# Shaping a minibinder against CheW

The target is CheW from Pseudomonadota, a chemotaxis protein that couples chemoreceptors to the kinase CheA. The site is built mainly from strands, with loops and a short helical stretch at its edges, and it mixes hydrophobic side chains, charged groups and exposed backbone.

Target sequence: MSASAVVPGTSAPAPQGSEPLQYLTFSADQEMYAVNTLSVREIIEYSQVTSVPMMPEFLRGVINLRGSVVPVVDLKARFGKGVTDLGSRTCIVILEAAKEGESQVLGVVVDSVSEVIEILDIDIKPAPAFGNLIRTDFIRGMTKVRGAFVTLLQIEQVLCVDEIAGLMRA

Starting binder, 80 residues: QKLKKIILKKLLIILLYRMRRYRKRFIKKNGEDGDESFKEEMKEPFNEFKSEYGLSDDEFEELFEEVLEDGDFRYFFRFN

Folding the sequences together gives this model.
């Protein structure tokens, strides 16, 4: 368990204001995405992923992470763009996603990790009504980082832990 | 390898942001006099990081200095 989580409770809620959050940016299918670093448990080099027969294309397989079986989602495939072509910078980002008070740890295959940056709430714009490259319910918002658009993901929607859990039980 | 170092830099940056957030709460609770106590508390997370990723002290210091050169942390963690 994370002993480093000895952070005193935040019993006093902060007023509104734009407390910046930090995001890990990464590429998938030549596009830039980001997730809140609070959801990031680990980043590892892509290595052996044990395929699981009869699973959807986006479920690349499973890995053994320190004795635990962790499902690995291929993000490109989750977006309907085919499976990730493995390269020298391919990583698995280990994320913790919560649903209905339960948390689950899943891996996400990305083409490469990029930066860890602060993004102010005022700099996050809503996604357009149409013309997005991915499902709108996967999008928390969009921002620009050094002239490039970055799509902030709704990881709980992208990973859909109940859907994956149901598939693994088949 | 170079990908491993890139990954370790990102993980260290994530750790530093979490420690910065914790420091703000710590100072808010304990006043400005709490900074010395916080520096001592910083040792444990760094030691855990080194142990988790198999880094020698020299390897960690090199990594840490490279992260400080990125700018955002230079003023927060360099007291001199």
């Amino acid at each position: 368990m994370s002993a480093s989580a000895v952070v005193p409770g935040t019993s006093a809620p902060a007023p509104q204001g734009s407390e910046p959050l930090q995001y890990l940016t990464f590429s998938a299918d030549q596009e830039m995405y980001a997730v809140n670093t609070l959801s990031v448990r680990e980043i590892i080099e892509y290595s052996q992923v044990t395929s699981v027969p009869m699973m959807p294309e986006f479920l690349r397989g499973v890995i053994n992470l320190r004795g635990s079986v962790v499902p690995v989602v291929d993000l490109k495939a989750r977006f309907g763009k085919g499976v990730t072509d493995l390269g020298s910078r391919t990583c698995i980002v280990i994320l913790e996603a919560a649903k209905e008070g339960e948390s689950q740890v899943l891996g996400v295959v990305v083409d490469s990790v990029s930066e860890v940056i602060e993004i102010l709430d005022i700099d996050i714009k809503p996604a357009p009504a149409f013309g997005n490259l991915i499902r709108t319910d996967f999008i928390r918002g969009m921002t620009k980082v050094r002239g490039a658009f970055v799509t902030l993901l709704q990881i709980e929607q992208v990973l859909c832990v109940d859907e994956i859990a149901g598939l693994m039980r088949a | 390898q170079k990908l491993k170092k890139i990954i370790l830099k990102k993980l260290l940056i994530i750790l530093l942001y979490r420690m910065r957030r914790y420091r703000k709460r710590f100072i808010k609770k304990n006043g400005e006099d709490g900074d010395e106590s916080f520096k001592e508390e910083m040792k444990e997370p760094f030691n855990e990081f080194k142990s988790e990723y198999g880094l020698s002290d020299d390897e960690f210091e090199e990594l840490f200095e490279e992260v400080l050169e990125d700018g955002d942390f230079r003023y927060f963690f360099r007291f001199n």

All structures and binding effects described here are computed predictions, not measurements.

The starting binder lays its first helix across the site. Its L3, I7, L11 and I14 follow a track formed by target C91, E42 to E45, V40 and T37, while its K10, I13 and Y17 gather around target V116. From the second helix, binder E52 sits near target E42 and R66. Each design mutates the best binder so far, called the template, and is compared with it.

## 1. I13K

I13K is expected to make little difference, so the template stays. In the first helix, I13 rests against target V116. Lysine keeps that contact, plausibly through its aliphatic stem, and adds a backbone hydrogen bond with target Q22. Nearby, binder Y17 trades V116 for target P20 and L21, while binder K4 and R21 lose hydrogen bonds. The gains and losses may simply cancel.

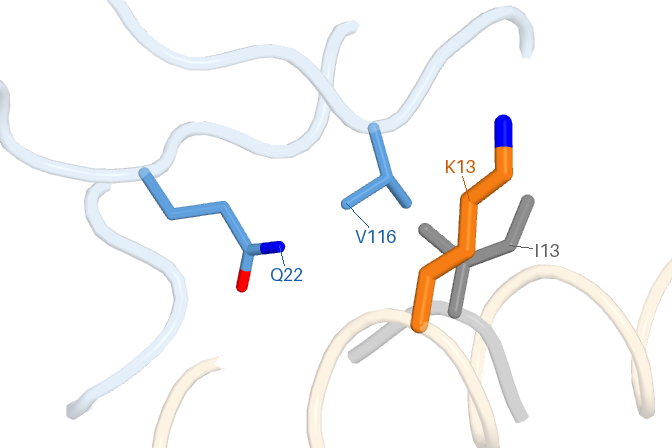
I13K beside target Q22 and V116, with the old side chain gray, the new one orange and target residues blue. In every panel, a dashed line is a polar contact in that particular model; the text counts only contacts that most of the models share.

## 2. L11F, Y17W, K29L

Together, L11F, Y17W and K29L are expected to hurt badly, and no reliable binding pose emerges. In the template, L11 lies against target E42 and I43, Y17 covers target Q22, V116 and E118, and K29 makes no lasting contact. Enlarging two interface side chains may keep the helix from seating, though neither can be blamed individually.

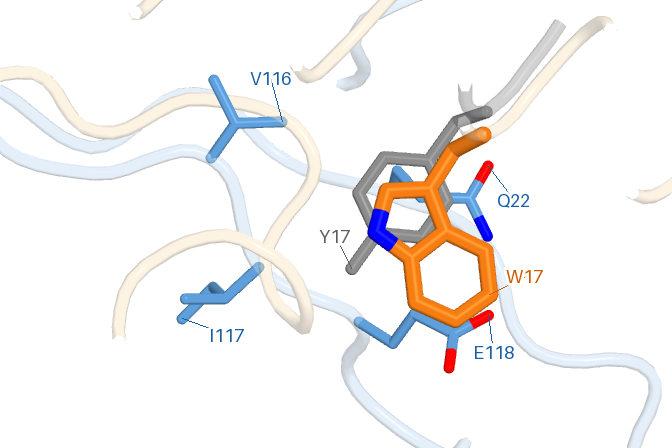
Y17W with target Q22, V116, I117 and E118.

## 3. K10L, Y17K, R74S

The combination of K10L, Y17K and R74S is expected to hurt, and is set aside. Leucine gives up K10's hydrogen bond to the backbone of target S114 and lies against target I43 and V113 to E115. K17 forms a salt bridge with target E118 but loses the tyrosine's contact with V116. Position 74, in the fourth helix, stays clear of the target. The binder also shifts, so the cause is hard to place.

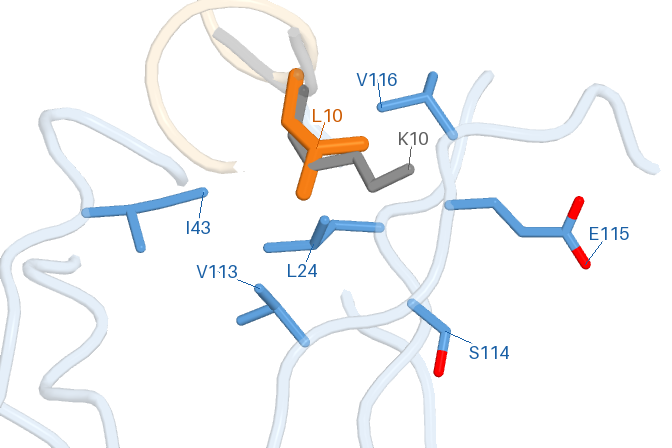
K10L among target L24, I43 and V113 to V116.

## 4. L3I, K4E, R21E

A large penalty is expected from L3I, K4E and R21E, which leave the binder without a convincing pose. Template L3 nestles against target E45, R89 and C91, K4 makes a backbone hydrogen bond with E45, and R21 bonds to target Q22. The charge reversals put acids near an already acidic surface, so repulsion is plausible, although isoleucine's branched shape could also contribute.

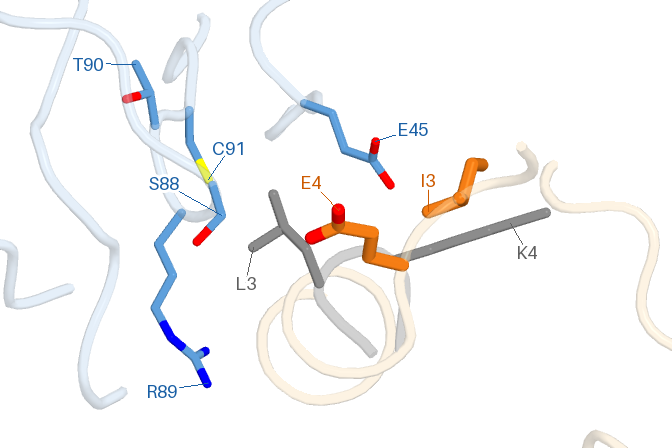
L3I and K4E near target E45 and S88 to C91.

## 5. K24R, E52R

K24R with E52R is expected to help, and this design becomes the template. K24, late in the first helix, has no stable partner, whereas R24 forms a salt bridge with target E19. At binder position 52, arginine removes a like-charge pairing with target E42, but turns the salt bridge to target R66 into another such pairing. The pose moves too. The new bridge and relief near E42 may outweigh the cost, but their shares cannot be separated.

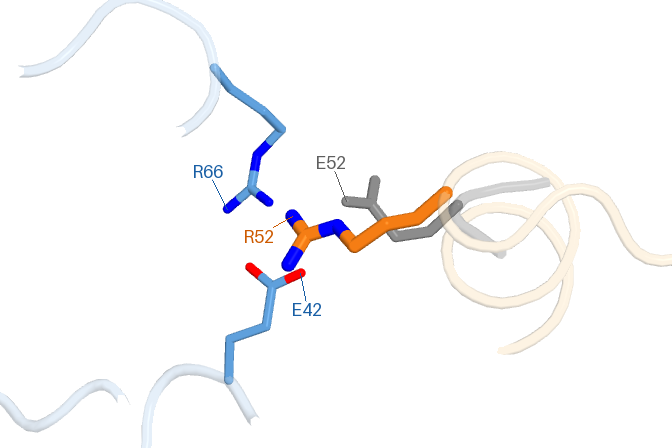
E52R with target E42 and R66.

## 6. K10L

On its own, K10L is expected to help, and it is carried forward. The lysine's hydrogen bond to the target S114 backbone and its contact with V116 give way to leucine lying along target V113, S114 and E115, with some adjustment of the pose. Covering this strand with a nonpolar group appears to be worth more than the bond. The setback in design 3 therefore probably comes from the accompanying mutations, most plausibly Y17K, though the template differs too.

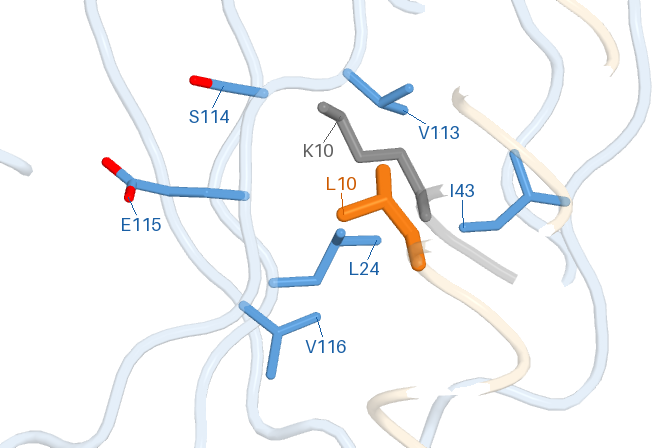
K10L alongside target L24, I43 and V113 to V116.

## 7. K4Y, R18W

Pairing K4Y with R18W is expected to hurt, so neither is kept. Y4 preserves the backbone hydrogen bond with target E45. R18, however, touches target V6 and bonds to the backbone of T37 and V40, and tryptophan finds no lasting contact in its place. Arginine's long reach and multiple hydrogen-bond donors suit exposed backbone carbonyls, which makes its loss the likelier cause.

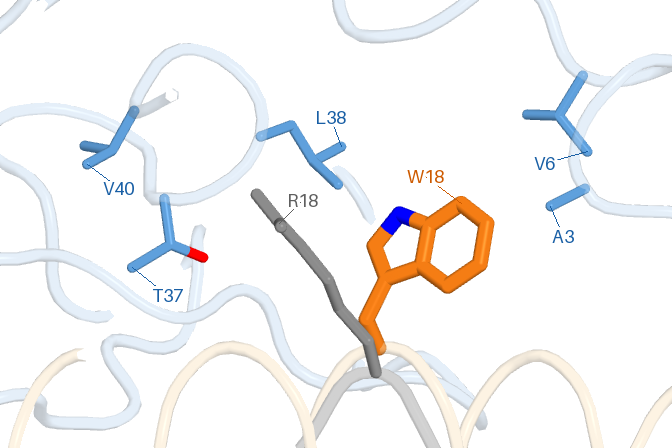
R18W near target V6, T37, L38 and V40.

## 8. L3F, P45E

L3F and P45E are expected to leave binding about where it is, and the template stands. F3 meets the same target residues as leucine, E45, R89 and C91, suggesting room for a ring but no obvious reward. Binder position 45, in the second helix, swaps target A5 for M1. As the pose shifts, binder K4 loses its hydrogen bond and I7 slips off target I44.

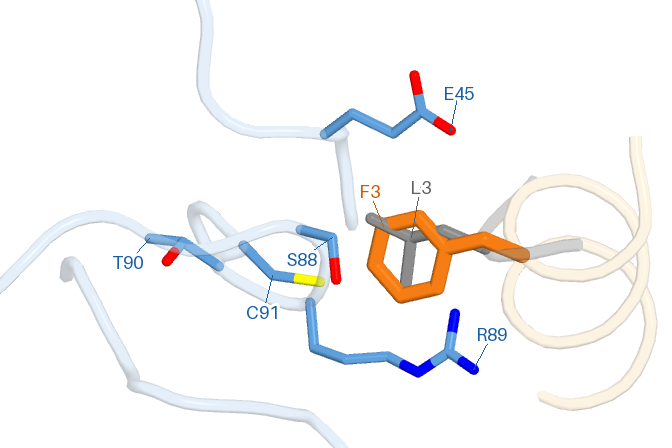
L3F beside target E45 and S88 to C91.

## 9. L11V, R18H, R52Y

L11V, R18H and R52Y are expected to hurt severely, with no dependable placement of the binder. Valine shortens the side chain lying on target E42 and I43. Histidine probably cannot match R18's reach to the target T37 and V40 backbone, and tyrosine cannot form the salt bridge that R52 makes with target E42 in this template. Any of these could matter.

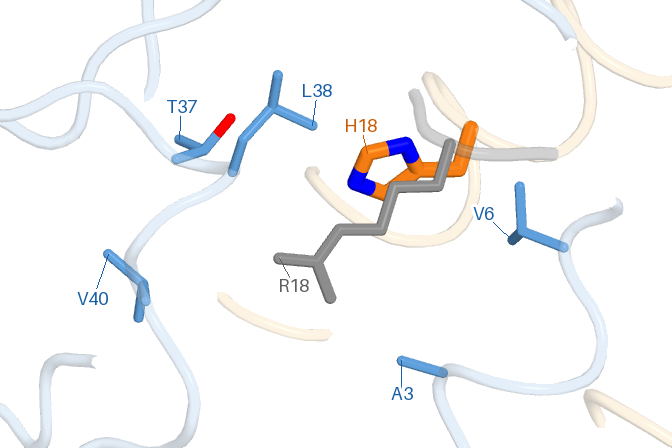
R18H with target V6, T37, L38 and V40.

## 10. L3A, Y17E, R18T

With L3A, Y17E and R18T, the expected damage is large and the binding mode is uncertain. Alanine removes most of the side chain facing target R89 and C91. Glutamate replaces the ring over target Q22 and V116 with an acid near E118, and threonine is much shorter than R18. The helix probably loses its hold at both ends of the site.

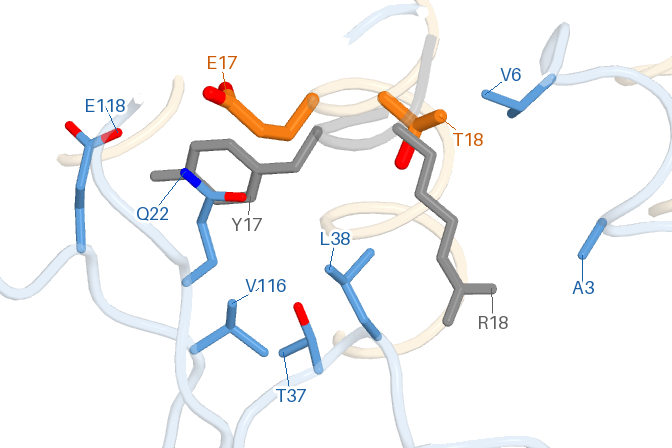
Y17E and R18T near target Q22, T37, L38, V116 and E118.

## 11. R18P, R20Y, R52H

Introducing R18P, R20Y and R52H is expected to hurt greatly. P18 loses the bonds to the target backbone, and Y20 loses the salt bridge with target E118. H52 bonds to target R66 in place of the bridge to E42. In the shifted pose, binder I14 leaves target V40 and Y17 leaves V116. Proline, which lacks a backbone NH, may also distort the binding helix.

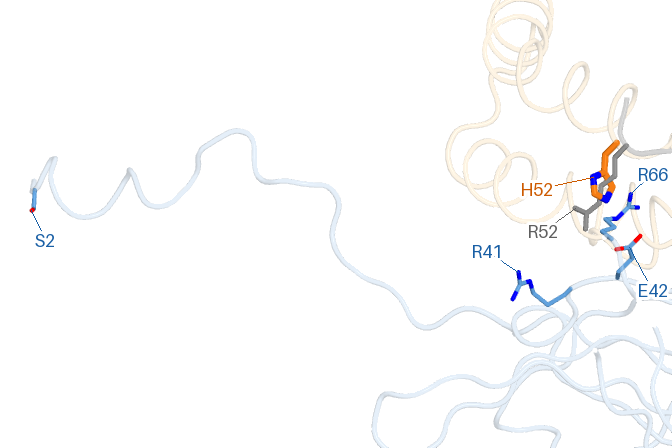
R52H beside target R41, E42 and R66.

## 12. R25I, Y53L

R25I plus Y53L is expected to hurt considerably, and the model cannot place the binder with confidence. In the template, R25 only grazes target P13, and Y53, in the second helix, only brushes target E42. Such slight contacts do not explain the result. An effect on the binder's own fold is possible but unproven.

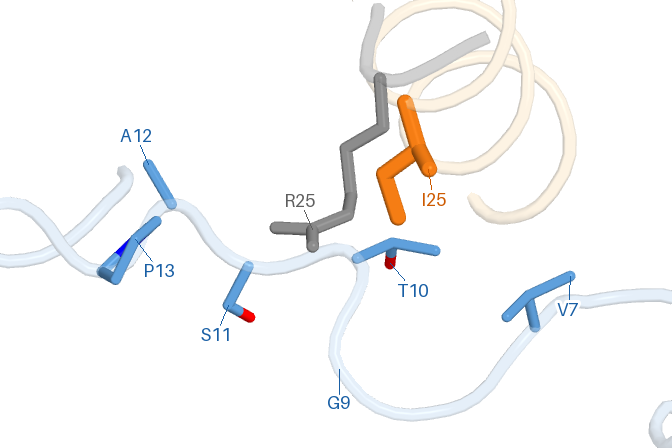
R25I near target V7 and G9 to P13.

## 13. Y17Q, R18M, Y53T

The trio Y17Q, R18M and Y53T is expected to do serious harm, and yields no trustworthy pose. Glutamine offers less flat surface than tyrosine to target Q22 and V116. Methionine is long, but its side chain cannot donate R18's hydrogen bonds to target T37 and V40. Y53 is also replaced again, which further clouds the cause.

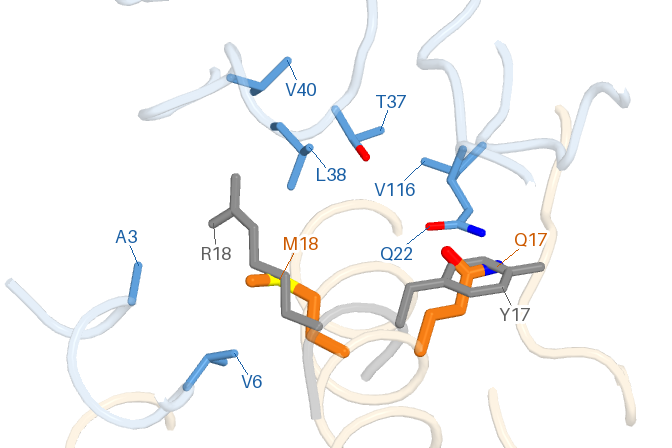
Y17Q and R18M with target Q22, T37, V40 and V116.

## 14. L10E, Y17F, R52Q

Binding is expected to suffer heavily from L10E, Y17F and R52Q, and no clear pose survives. Glutamate puts a negative charge where leucine lies against target V113, S114 and the acidic E115, a likely mismatch. Glutamine gives up the salt bridge to target E42. Y17F removes only a hydroxyl, but its cost cannot be judged in this company.

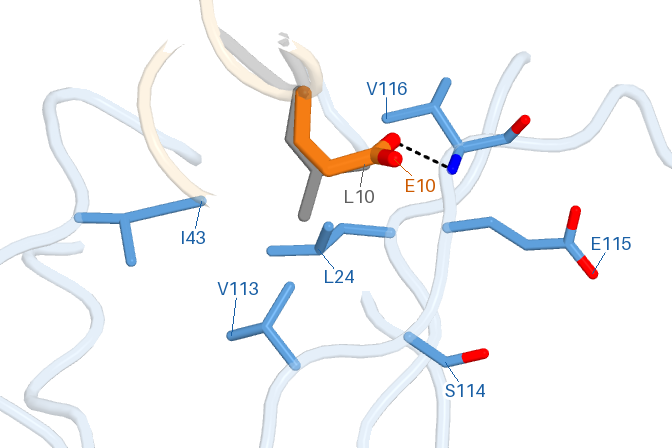
L10E among target L24, I43 and V113 to V116.

## 15. L10H, R18N, E48P

L10H, R18N and E48P together are expected to hurt sharply, leaving the complex poorly defined. Histidine brings a polar ring to leucine's place on target V113 to E115, and asparagine probably falls short of the backbone that R18 reaches. E48 touches target S2, and proline there could also disrupt the binder's second helix.

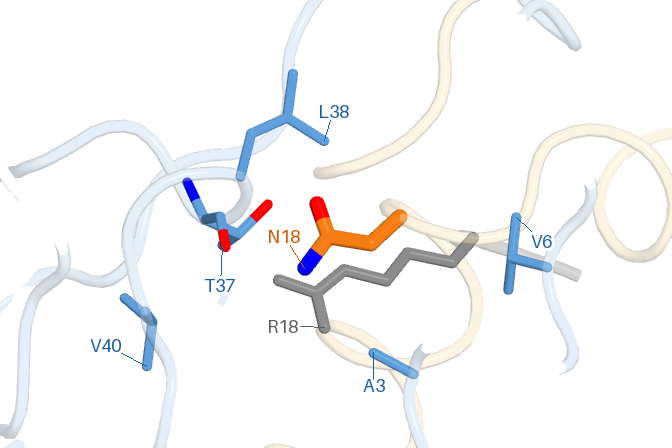
R18N beside target V6, T37, L38 and V40.

## 16. I13F, R18E, R21F

The set I13F, R18E and R21F is expected to hurt a great deal, with no credible pose. F13 adds bulk next to target V116. E18 offers a carboxylate to target backbone oxygens that need donors, and F21 cannot keep R21's salt bridge with target E19 or its hydrogen bond to the P20 backbone. Losing both arginines is a plausible explanation.

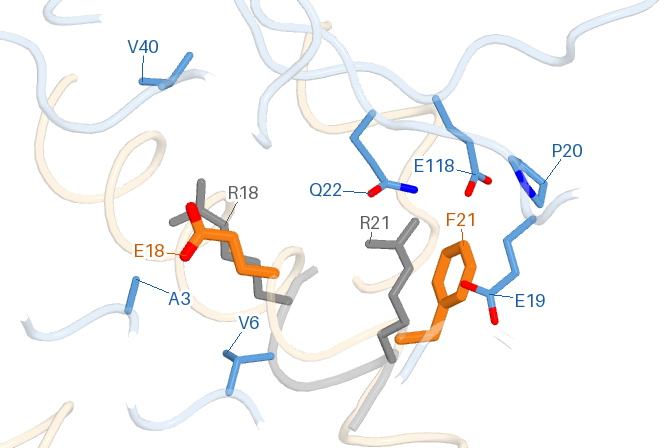
R18E and R21F near target E19, P20, Q22, V40 and E118.

## 17. Q1S, I13T, G71H

Q1S, I13T and G71H are expected to help, and all are kept. Neither Q1, at the binder's N terminus, nor G71, in its third helix, has a stable target contact. S1 now hydrogen-bonds to target E45, and H71 to the backbone of target V116. T13 still rests on V116, and the adjusted pose brings binder L10 against target I43. The added bonds and closer fit could all contribute, with no single mutation isolated.

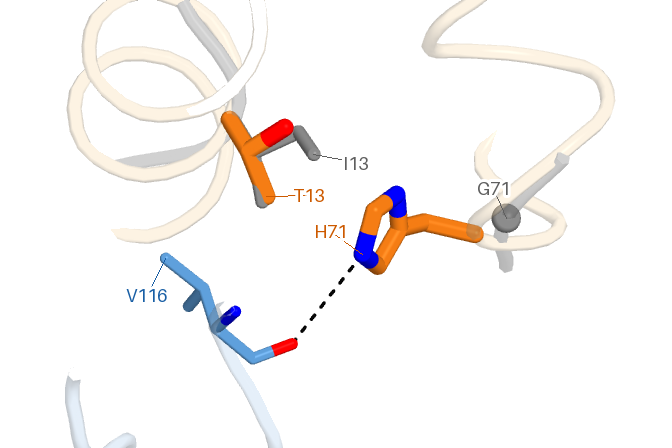
I13T and G71H beside target V116.

## The resulting binder

Design 17 is the best overall, carrying Q1S, K10L, I13T, K24R, E52R and G71H. It is predicted to be far better than the start, with a confidently modelled interface.

Final sequence: SKLKKIILKLLLTILLYRMRRYRRRFIKKNGEDGDESFKEEMKEPFNEFKSRYGLSDDEFEELFEEVLEDHDFRYFFRFN

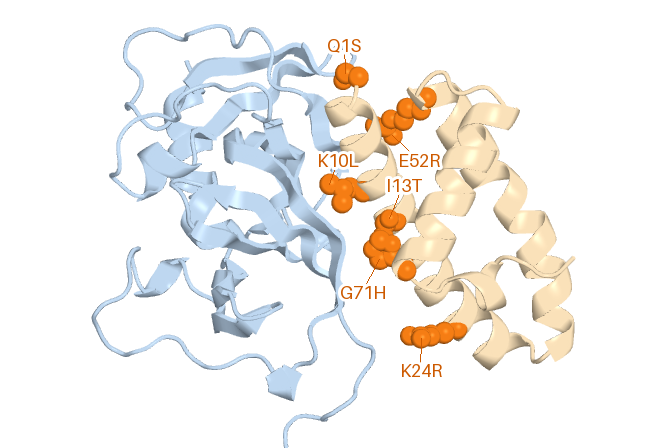
The final complex, with the target pale blue, the binder pale orange and side chains that differ from the start as orange spheres.

## What CheW wants from a binder

The predictions favor a helix with a nonpolar face, made of binder L3, I7, L10, L11 and I14, lying across target C91, I43, V40 and V113 to V116. Leucine over lysine at position 10 is the only gain traced to a single mutation. Position 3 appears to accept phenylalanine, and position 13 takes isoleucine, lysine or threonine.

Further along the helix, the models favor Y17 over target Q22 and V116, and R18 bonding to the backbone of target T37 and V40. Every design replacing either fares worse, although always with other mutations present. Around the rim, they favor binder R20, R21 and R52 opposite target E118, E19 and E42, with hydrogen bonds from binder S1, Y53 and H71. R24 is retained, but its salt bridge is absent from the final model.

The predictions argue against acids facing this site's acidic residues, prolines within the contacting helices, and resizing L11, though these lessons all come from combined mutations. They also favor leaving binder R25 and Y53 in place, since even residues with faint target contacts may not be free to change.